Designing a nanobody against a DUF3090 family protein

The target is a DUF3090 family protein from Actinomycetota, and the sequence may cover only one of its domains. The site spans a helix and neighbouring strands, with nonpolar side chains bordered by charged ones.

Target sequence: MGESVEFESVEFITAGAVGEPGERAFYVQAEGEGQRVALLAEKTQIRSLAQLAQELLGRAGITVTPDDLDEASQRLREPVEPWWRAGSMSLGMDDEAERFVLEVEELPEELDPAEEPGEARFWMTREQLTALAAYAAYAVEAGARETCRLCSRPIDPVEGHVCPAQNGHGPLTT

Starting nanobody: QVQLQESGGGLVQAGGSLRLSCAASGSNFIPGRMGWYRQAPGKQREFVAISLLGRTEYAGSVKGRFTISRDNAKNTVYLQMNSLEPEDTAVYYCNVRLQGQDYWGQGTQVTVSA

Co-folded model of the target and the binder:
Amino acid sequence: MGESVEFESVEFITAGAVGEPGERAFYVQAEGEGQRVALLAEKTQIRSLAQLAQELLGRAGITVTPDDLDEASQRLREPVEPWWRAGSMSLGMDDEAERFVLEVEELPEELDPAEEPGEARFWMTREQLTALAAYAAYAVEAGARETCRLCSRPIDPVEGHVCPAQNGHGPLTT
Amino acid sequence: QVQLQESGGGLVQAGGSLRLSCAASGSNFIPGRMGWYRQAPGKQREFVAISLLGRTEYAGSVKGRFTISRDNAKNTVYLQMNSLEPEDTAVYYCNVRLQGQDYWGQGTQVTVSA
Repeated sequence: MGESVEFESVEFITAGAVGEPGERAFYVQAEGEGQRVALLAEKTQIRSLAQLAQELLGRAGITVTPDDLDEASQRLREPVEPWWRAGSMSLGMDDEAERFVLEVEELPEELDPAEEPGEARFWMTREQLTALAAYAAYAVEAGARETCRLCSRPIDPVEGHVCPAQNGHGPLTT
Repeated sequence: QVQLQESGGGLVQAGGSLRLSCAASGSNFIPGRMGWYRQAPGKQREFVAISLLGRTEYAGSVKGRFTISRDNAKNTVYLQMNSLEPEDTAVYYCNVRLQGQDYWGQGTQVTVSA
């Protein structure tokens, strides 16, 4: 059984990935009240979270666009040491659509109904959820999971990568 | 409070298909866990299918024949039931988990005739 937490106003929240190509790990990470919490997730969960966030923001009249992407501010903060594996994730907002909550329940390793799963609740602003949604979508498609071994810059799976460490640059194509 | 509205049940011949729907009321949330359970007369309620965020699971007896899906814009979960057998006859219940609580629909009857 895992630890539980509720941040009534996160200082930071994001969802994305770290690690080498082919061995990436995905997380939800939040900071608040002097704590940093990370929850281990699957790529498909992070993709779905981005979609849920876009849907809920849309009900509030907000469209997430590529201009909302801020990779530097949303990058996972290392080292990432997850508390437990995420099971279900739910998203909610208050009546004024000014505050949003991400609720995550621990994925039980066993089917034991007597064990209490960990729970996490992260309250955030519209701006924080918008940034999370943009970055999560980016991280799932292309971003942090592929980096150049020479310069450590991300490799775009569609456009490729122009490596500044290699003499005689040329765009990489997929 | 979350209210669940199931629909799509009915009478069908063996080998036929039905599609169940369950809409969760409310616009201020999107549940991460939605699922289907069933209860035949004289038996305990049993798991059928569950949609977690980014993952689905099925009972062994329905795997390959039933497909769960969801429409988050409508807070709705679906159960497409193909190749129905008389043993699938039961009341089917929608389940949603939100804020640590389980919510259940009133159930919809599915009857599969030989």

Residues are numbered sequentially along each chain, not by an antibody scheme. All structures and binding changes here are computed predictions, not experimental observations.

At the start, the binder's CDR1 lies along the target's Met89 to Met93 strand and touches the helix, CDR2 meets the helix around Ser48, and CDR3 reaches Glu103 and Glu105. Each variant is made from, and compared with, the parent sequence, meaning the best design so far.

Does the binder bind the target better with G32E/L53H?

Prediction: No, far worse. In the parent, Gly32 of CDR1 hydrogen-bonds through its backbone to target Met89 and Ser90, while Leu53 of CDR2 rests against target Ser48, Leu49, Leu52 and Met89. The variant has no reliable modelled pose. Adding a charge beside the strand or polarity at the helix could be responsible, but the two effects cannot be separated.

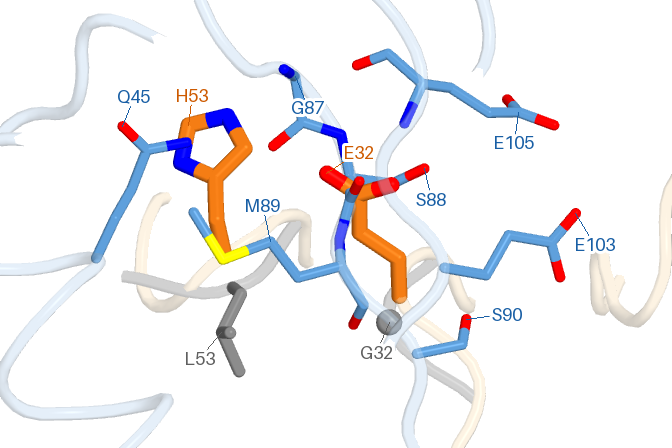
G32E/L53H laid onto the parent's pose near target Gln45, Met89 and Ser90, with old side chains gray, new ones orange and target residues blue. Dashes in these pictures mark polar contacts in a single prediction; the text counts only contacts that most of the models share.

Does the G32T variant bind the target more tightly than the parent sequence?

Prediction: No; binding is much weaker. Changing binder Gly32 alone is enough to leave the pose uncertain. Glycine allows close approach and unusual backbone angles, and branched threonine may disturb the shape that lets this loop pair with target Met89.

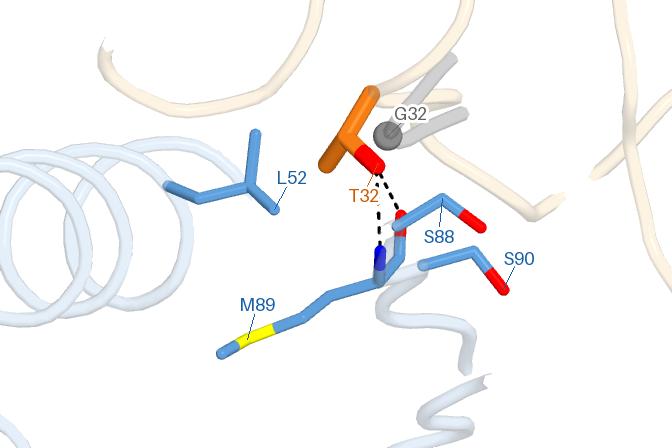
G32T with target Leu52, Ser88, Met89 and Ser90.

What does I30S/G54D do to affinity for the target?

Prediction: It lowers it sharply. Binder Ile30, in CDR1, nestles against Leu52, Glu55, Leu56 and Arg59 of the target helix and pairs its backbone with target Leu91. Binder Gly54, in CDR2, makes a backbone hydrogen bond to target Thr44. No dependable pose emerges for the variant. Serine offers little nonpolar surface, though the new aspartate may share the blame.

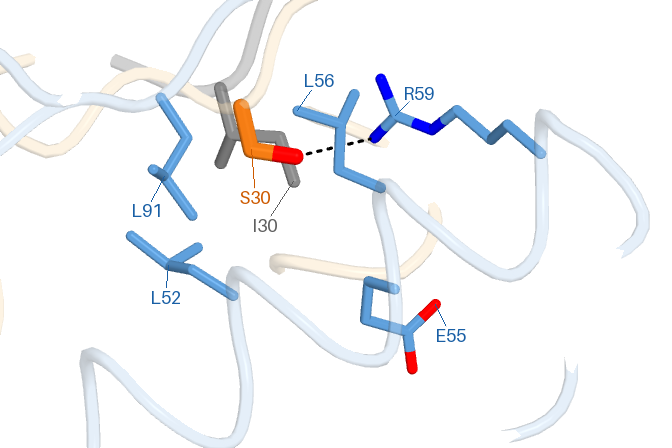
I30S with target Leu52, Glu55, Leu56, Arg59 and Leu91.

Is binding better with I30T?

Prediction: No, far worse, and again the model cannot place the binder with confidence. Threonine keeps isoleucine's branching but is shorter and carries a hydroxyl. This suggests that the patch around target Leu52 and Leu56 needs the nonpolar bulk of binder Ile30.

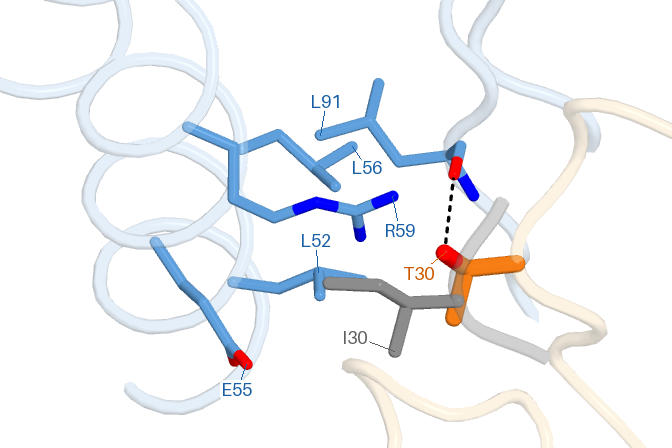
I30T with target Leu52, Glu55, Leu56, Arg59 and Leu91.

Does the N28D variant bind more tightly than the parent sequence?

Prediction: No; binding is much weaker. Binder Asn28, in CDR1, lies against target Met93 and hydrogen-bonds to target Asp95. Aspartate keeps the backbone bond to Met93 but puts a negative charge beside Asp95, so repulsion probably replaces attraction. Binder Ser27 and Phe29 also lose their bonds to target Arg59, and new Phe29 contacts with the strands do not compensate.

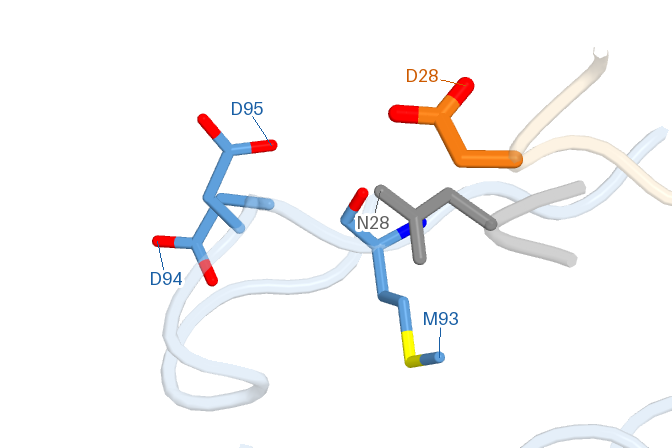
N28D with target Met93, Asp94 and Asp95.

How does G54H affect affinity for the target?

Prediction: It leaves it about the same. Binder residue 54 gives up its backbone hydrogen bond to target Thr44, and the histidine ring leans on target Gln45. The gain and loss may cancel, and the mutation is not kept.

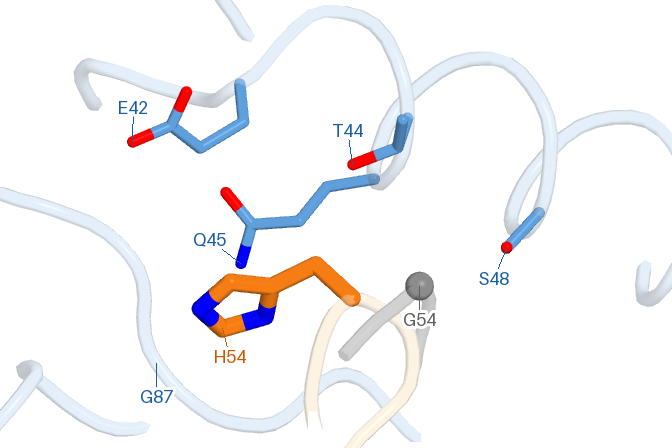
G54H with target Glu42, Thr44, Gln45 and Ser48.

Does the binder bind better with G32F/L53S?

Prediction: No, far worse. Binder Phe32 keeps the backbone bond to target Met89, loses the one to Ser90, and takes over the target surface that Leu53 covered, including Leu49 and Leu52. Binder Ser53 touches only target Gln45, and binder hydrogen bonds to target Thr44 and from Phe29 to target Arg59 disappear. The ring finds room, but perhaps at the cost of the surrounding fit; neither mutation can be blamed alone.

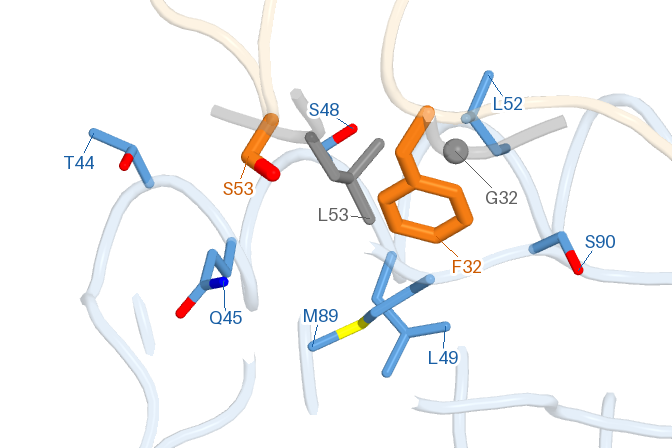
G32F/L53S with target Gln45, Ser48, Leu49, Leu52, Met89 and Ser90.

Does the G32Y variant bind more tightly than the parent sequence?

Prediction: No; binding is much weaker, with no trustworthy pose. Tyrosine may crowd binder Leu53 and the target strand. Every replacement tried for binder Gly32, alone or paired, fares badly, which suggests that this loop depends on glycine's small size or flexibility.

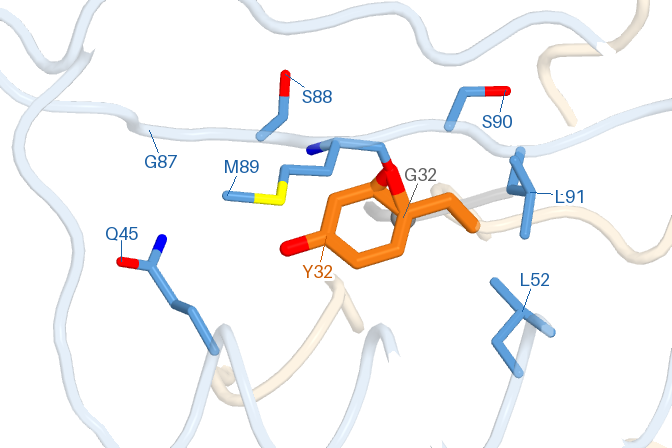
G32Y with target Leu52, Ser88, Met89, Ser90 and Leu91.

What does Q99Y do to affinity for the target?

Prediction: It raises it. Binder Gln99, in CDR3, touches target Glu103 and bonds to it through the backbone. Tyrosine preserves both interactions, adds packing against target Val101 and gains a backbone hydrogen bond to target Arg121. The broad ring probably covers these strands better. Q99Y joins the parent sequence.

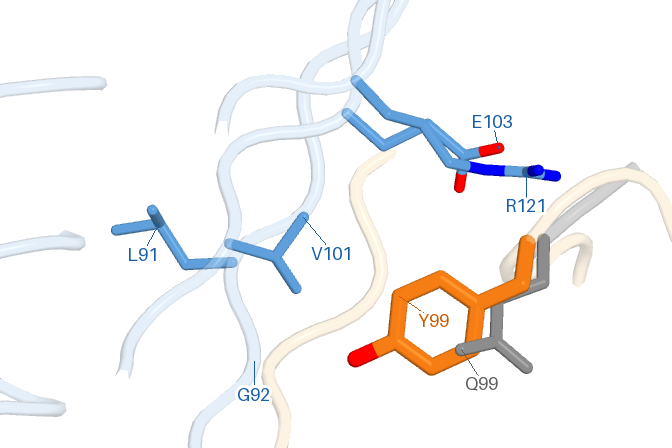
Q99Y with target Val101, Glu103 and Arg121.

Is binding better with R55I?

Prediction: No, about the same. Binder Arg55, in CDR2, brushes Leu107 in a target loop, whereas isoleucine makes no lasting contact with the target. That contact seems to contribute little, and the parent keeps its arginine.

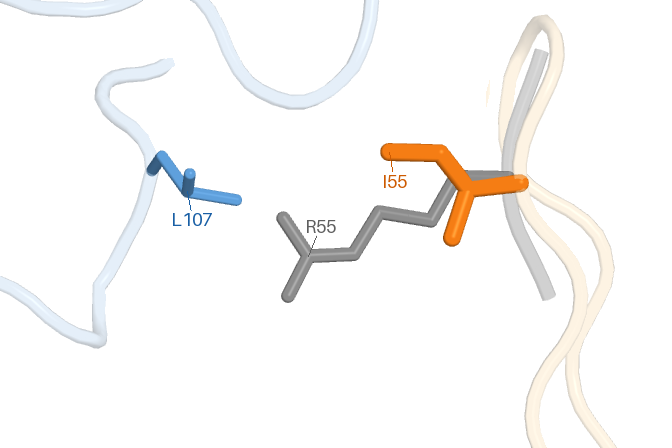
R55I with target Leu107.

Does the S27R/L98F variant bind more tightly than the parent sequence?

Prediction: Yes, it binds more tightly. In CDR1, Arg27 makes the same backbone bond to target Arg59 as serine does. In CDR3, Leu98 only grazes target Ser90 and Glu103, while phenylalanine settles onto Ser90, Leu91 and Gly92. Binder Tyr99 trades its backbone bond to target Arg121 for packing against Arg121 and Trp123 and a hydrogen bond to target Glu6. The contacts point toward Phe98, but neither mutation is tested alone. Both are carried forward.

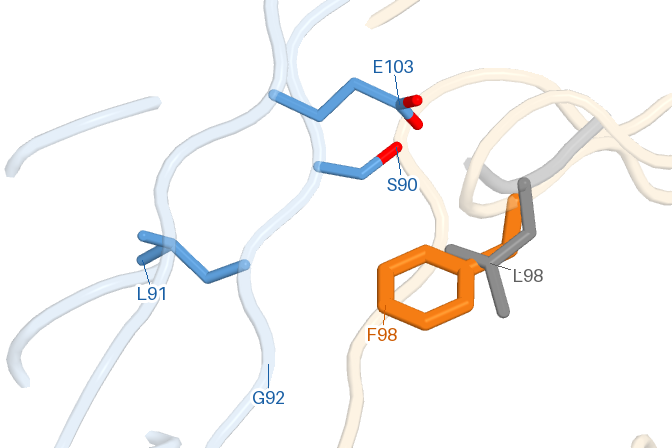
L98F with target Ser90, Leu91, Gly92 and Glu103.

How does G54A affect affinity for the target?

Prediction: It raises it. Binder Ala54 packs against target Thr44 and Gln45 in place of glycine's backbone bond to Thr44, although binder Leu53 loses touch with target Met89. A methyl group may fit this part of the helix more snugly than histidine, which contacts only Gln45 and brings no gain. G54A enters the parent sequence.

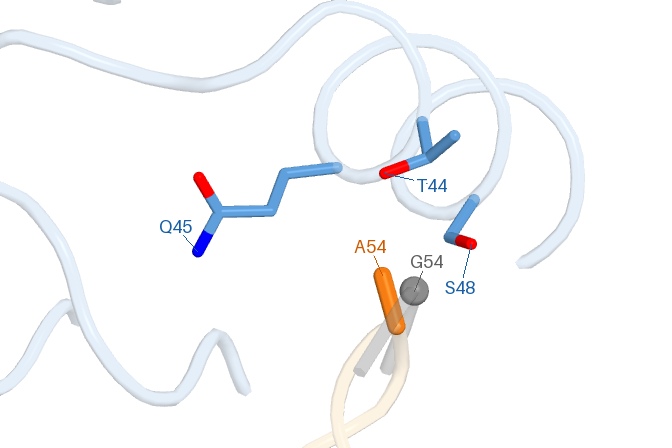
G54A with target Thr44, Gln45 and Ser48.

Does the binder bind better with F98R?

Prediction: No, far worse. The ring of binder Phe98 covers target Ser90 to Gly92, but arginine leaves that surface and scarcely reaches target Glu103. Binder Tyr99 also loses its contacts with target Glu6 and Trp123. A flat nonpolar ring apparently suits this strand and supports its neighbour better than a flexible charged chain, despite the nearby acid.

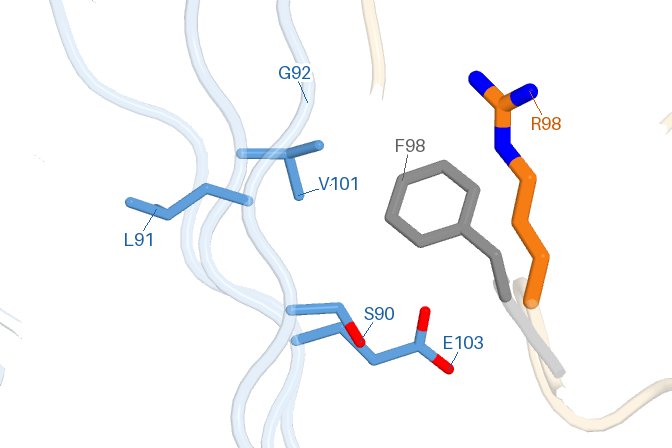
F98R with target Ser90, Leu91, Gly92 and Glu103.

Does the F29I/I30F variant bind more tightly than the parent sequence?

Prediction: No; binding is much weaker, and the binder adopts a different pose. Binder Ile29 makes no stable contact, losing the backbone bond to target Arg59. Binder Phe30 leaves the helix and only skims target Met93 and Asp94. Both positions stay nonpolar, so shape probably matters here too, though either mutation could cause the shift.

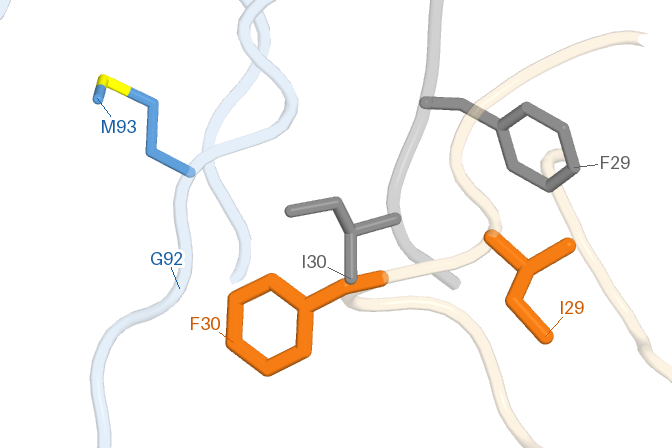
F29I/I30F near target Gly92 and Met93, with the old binder laid onto the new pose.

What does F29E do to affinity for the target?

Prediction: It lowers it. Binder Glu29 keeps the backbone bond that Phe29 makes to target Arg59, so the contacts do not explain the loss. The phenylalanine ring may help hold CDR1 in shape.

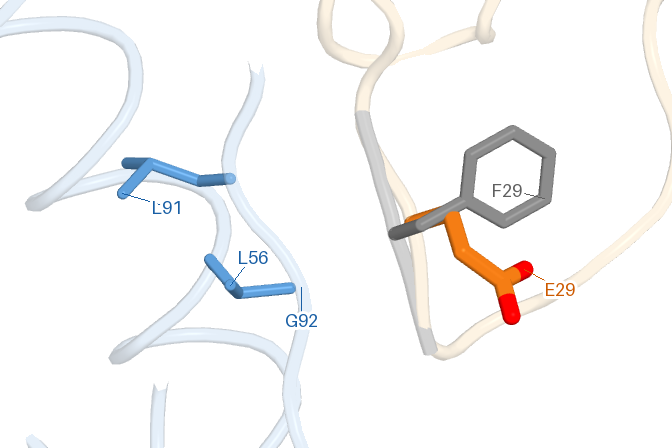
F29E with target Leu56, Leu91 and Gly92.

The best design overall carries S27R/G54A/L98F/Q99Y. It is predicted to bind far better than the starting nanobody, with a confidently modelled interface.

Final nanobody: QVQLQESGGGLVQAGGSLRLSCAASGRNFIPGRMGWYRQAPGKQREFVAISLLARTEYAGSVKGRFTISRDNAKNTVYLQMNSLEPEDTAVYYCNVRFYGQDYWGQGTQVTVSA

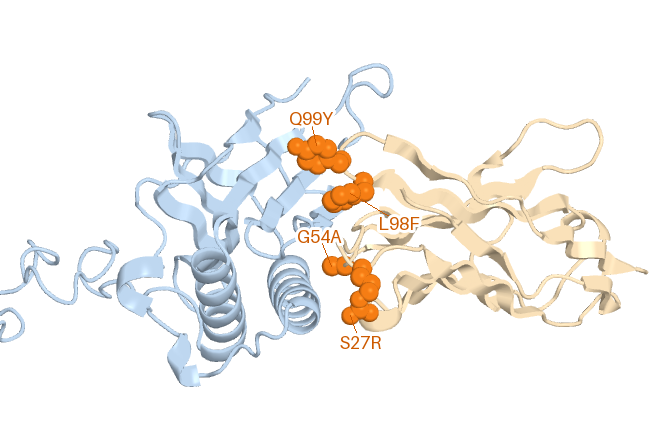
The final complex, with the target pale blue, the binder pale orange and side chains that differ from the start as orange spheres.

The predictions favor a binder that preserves the core of CDR1: Asn28 as a neutral hydrogen-bonding partner for target Asp95, Phe29 beside it, Ile30 against the helix leucines, and Gly32 close to the strand. In CDR2 they favor a small alanine at 54 against target Thr44 and Gln45. Binder Leu53 also covers the helix, though it is never tested alone, while position 55 tolerates isoleucine.

In CDR3 the predictions favor aromatic side chains, with Phe98 over target Ser90 to Gly92 and Tyr99 against target Arg121 and Trp123. In the final model, binder Arg33 and Arg97 form salt bridges with target Glu105, and Arg97 also with Glu119, although their value is untested. The changes to avoid, by these predictions, are acids at binder positions 28 and 29, a small polar residue at 30, any of the tested side chains at 32, and arginine at 98.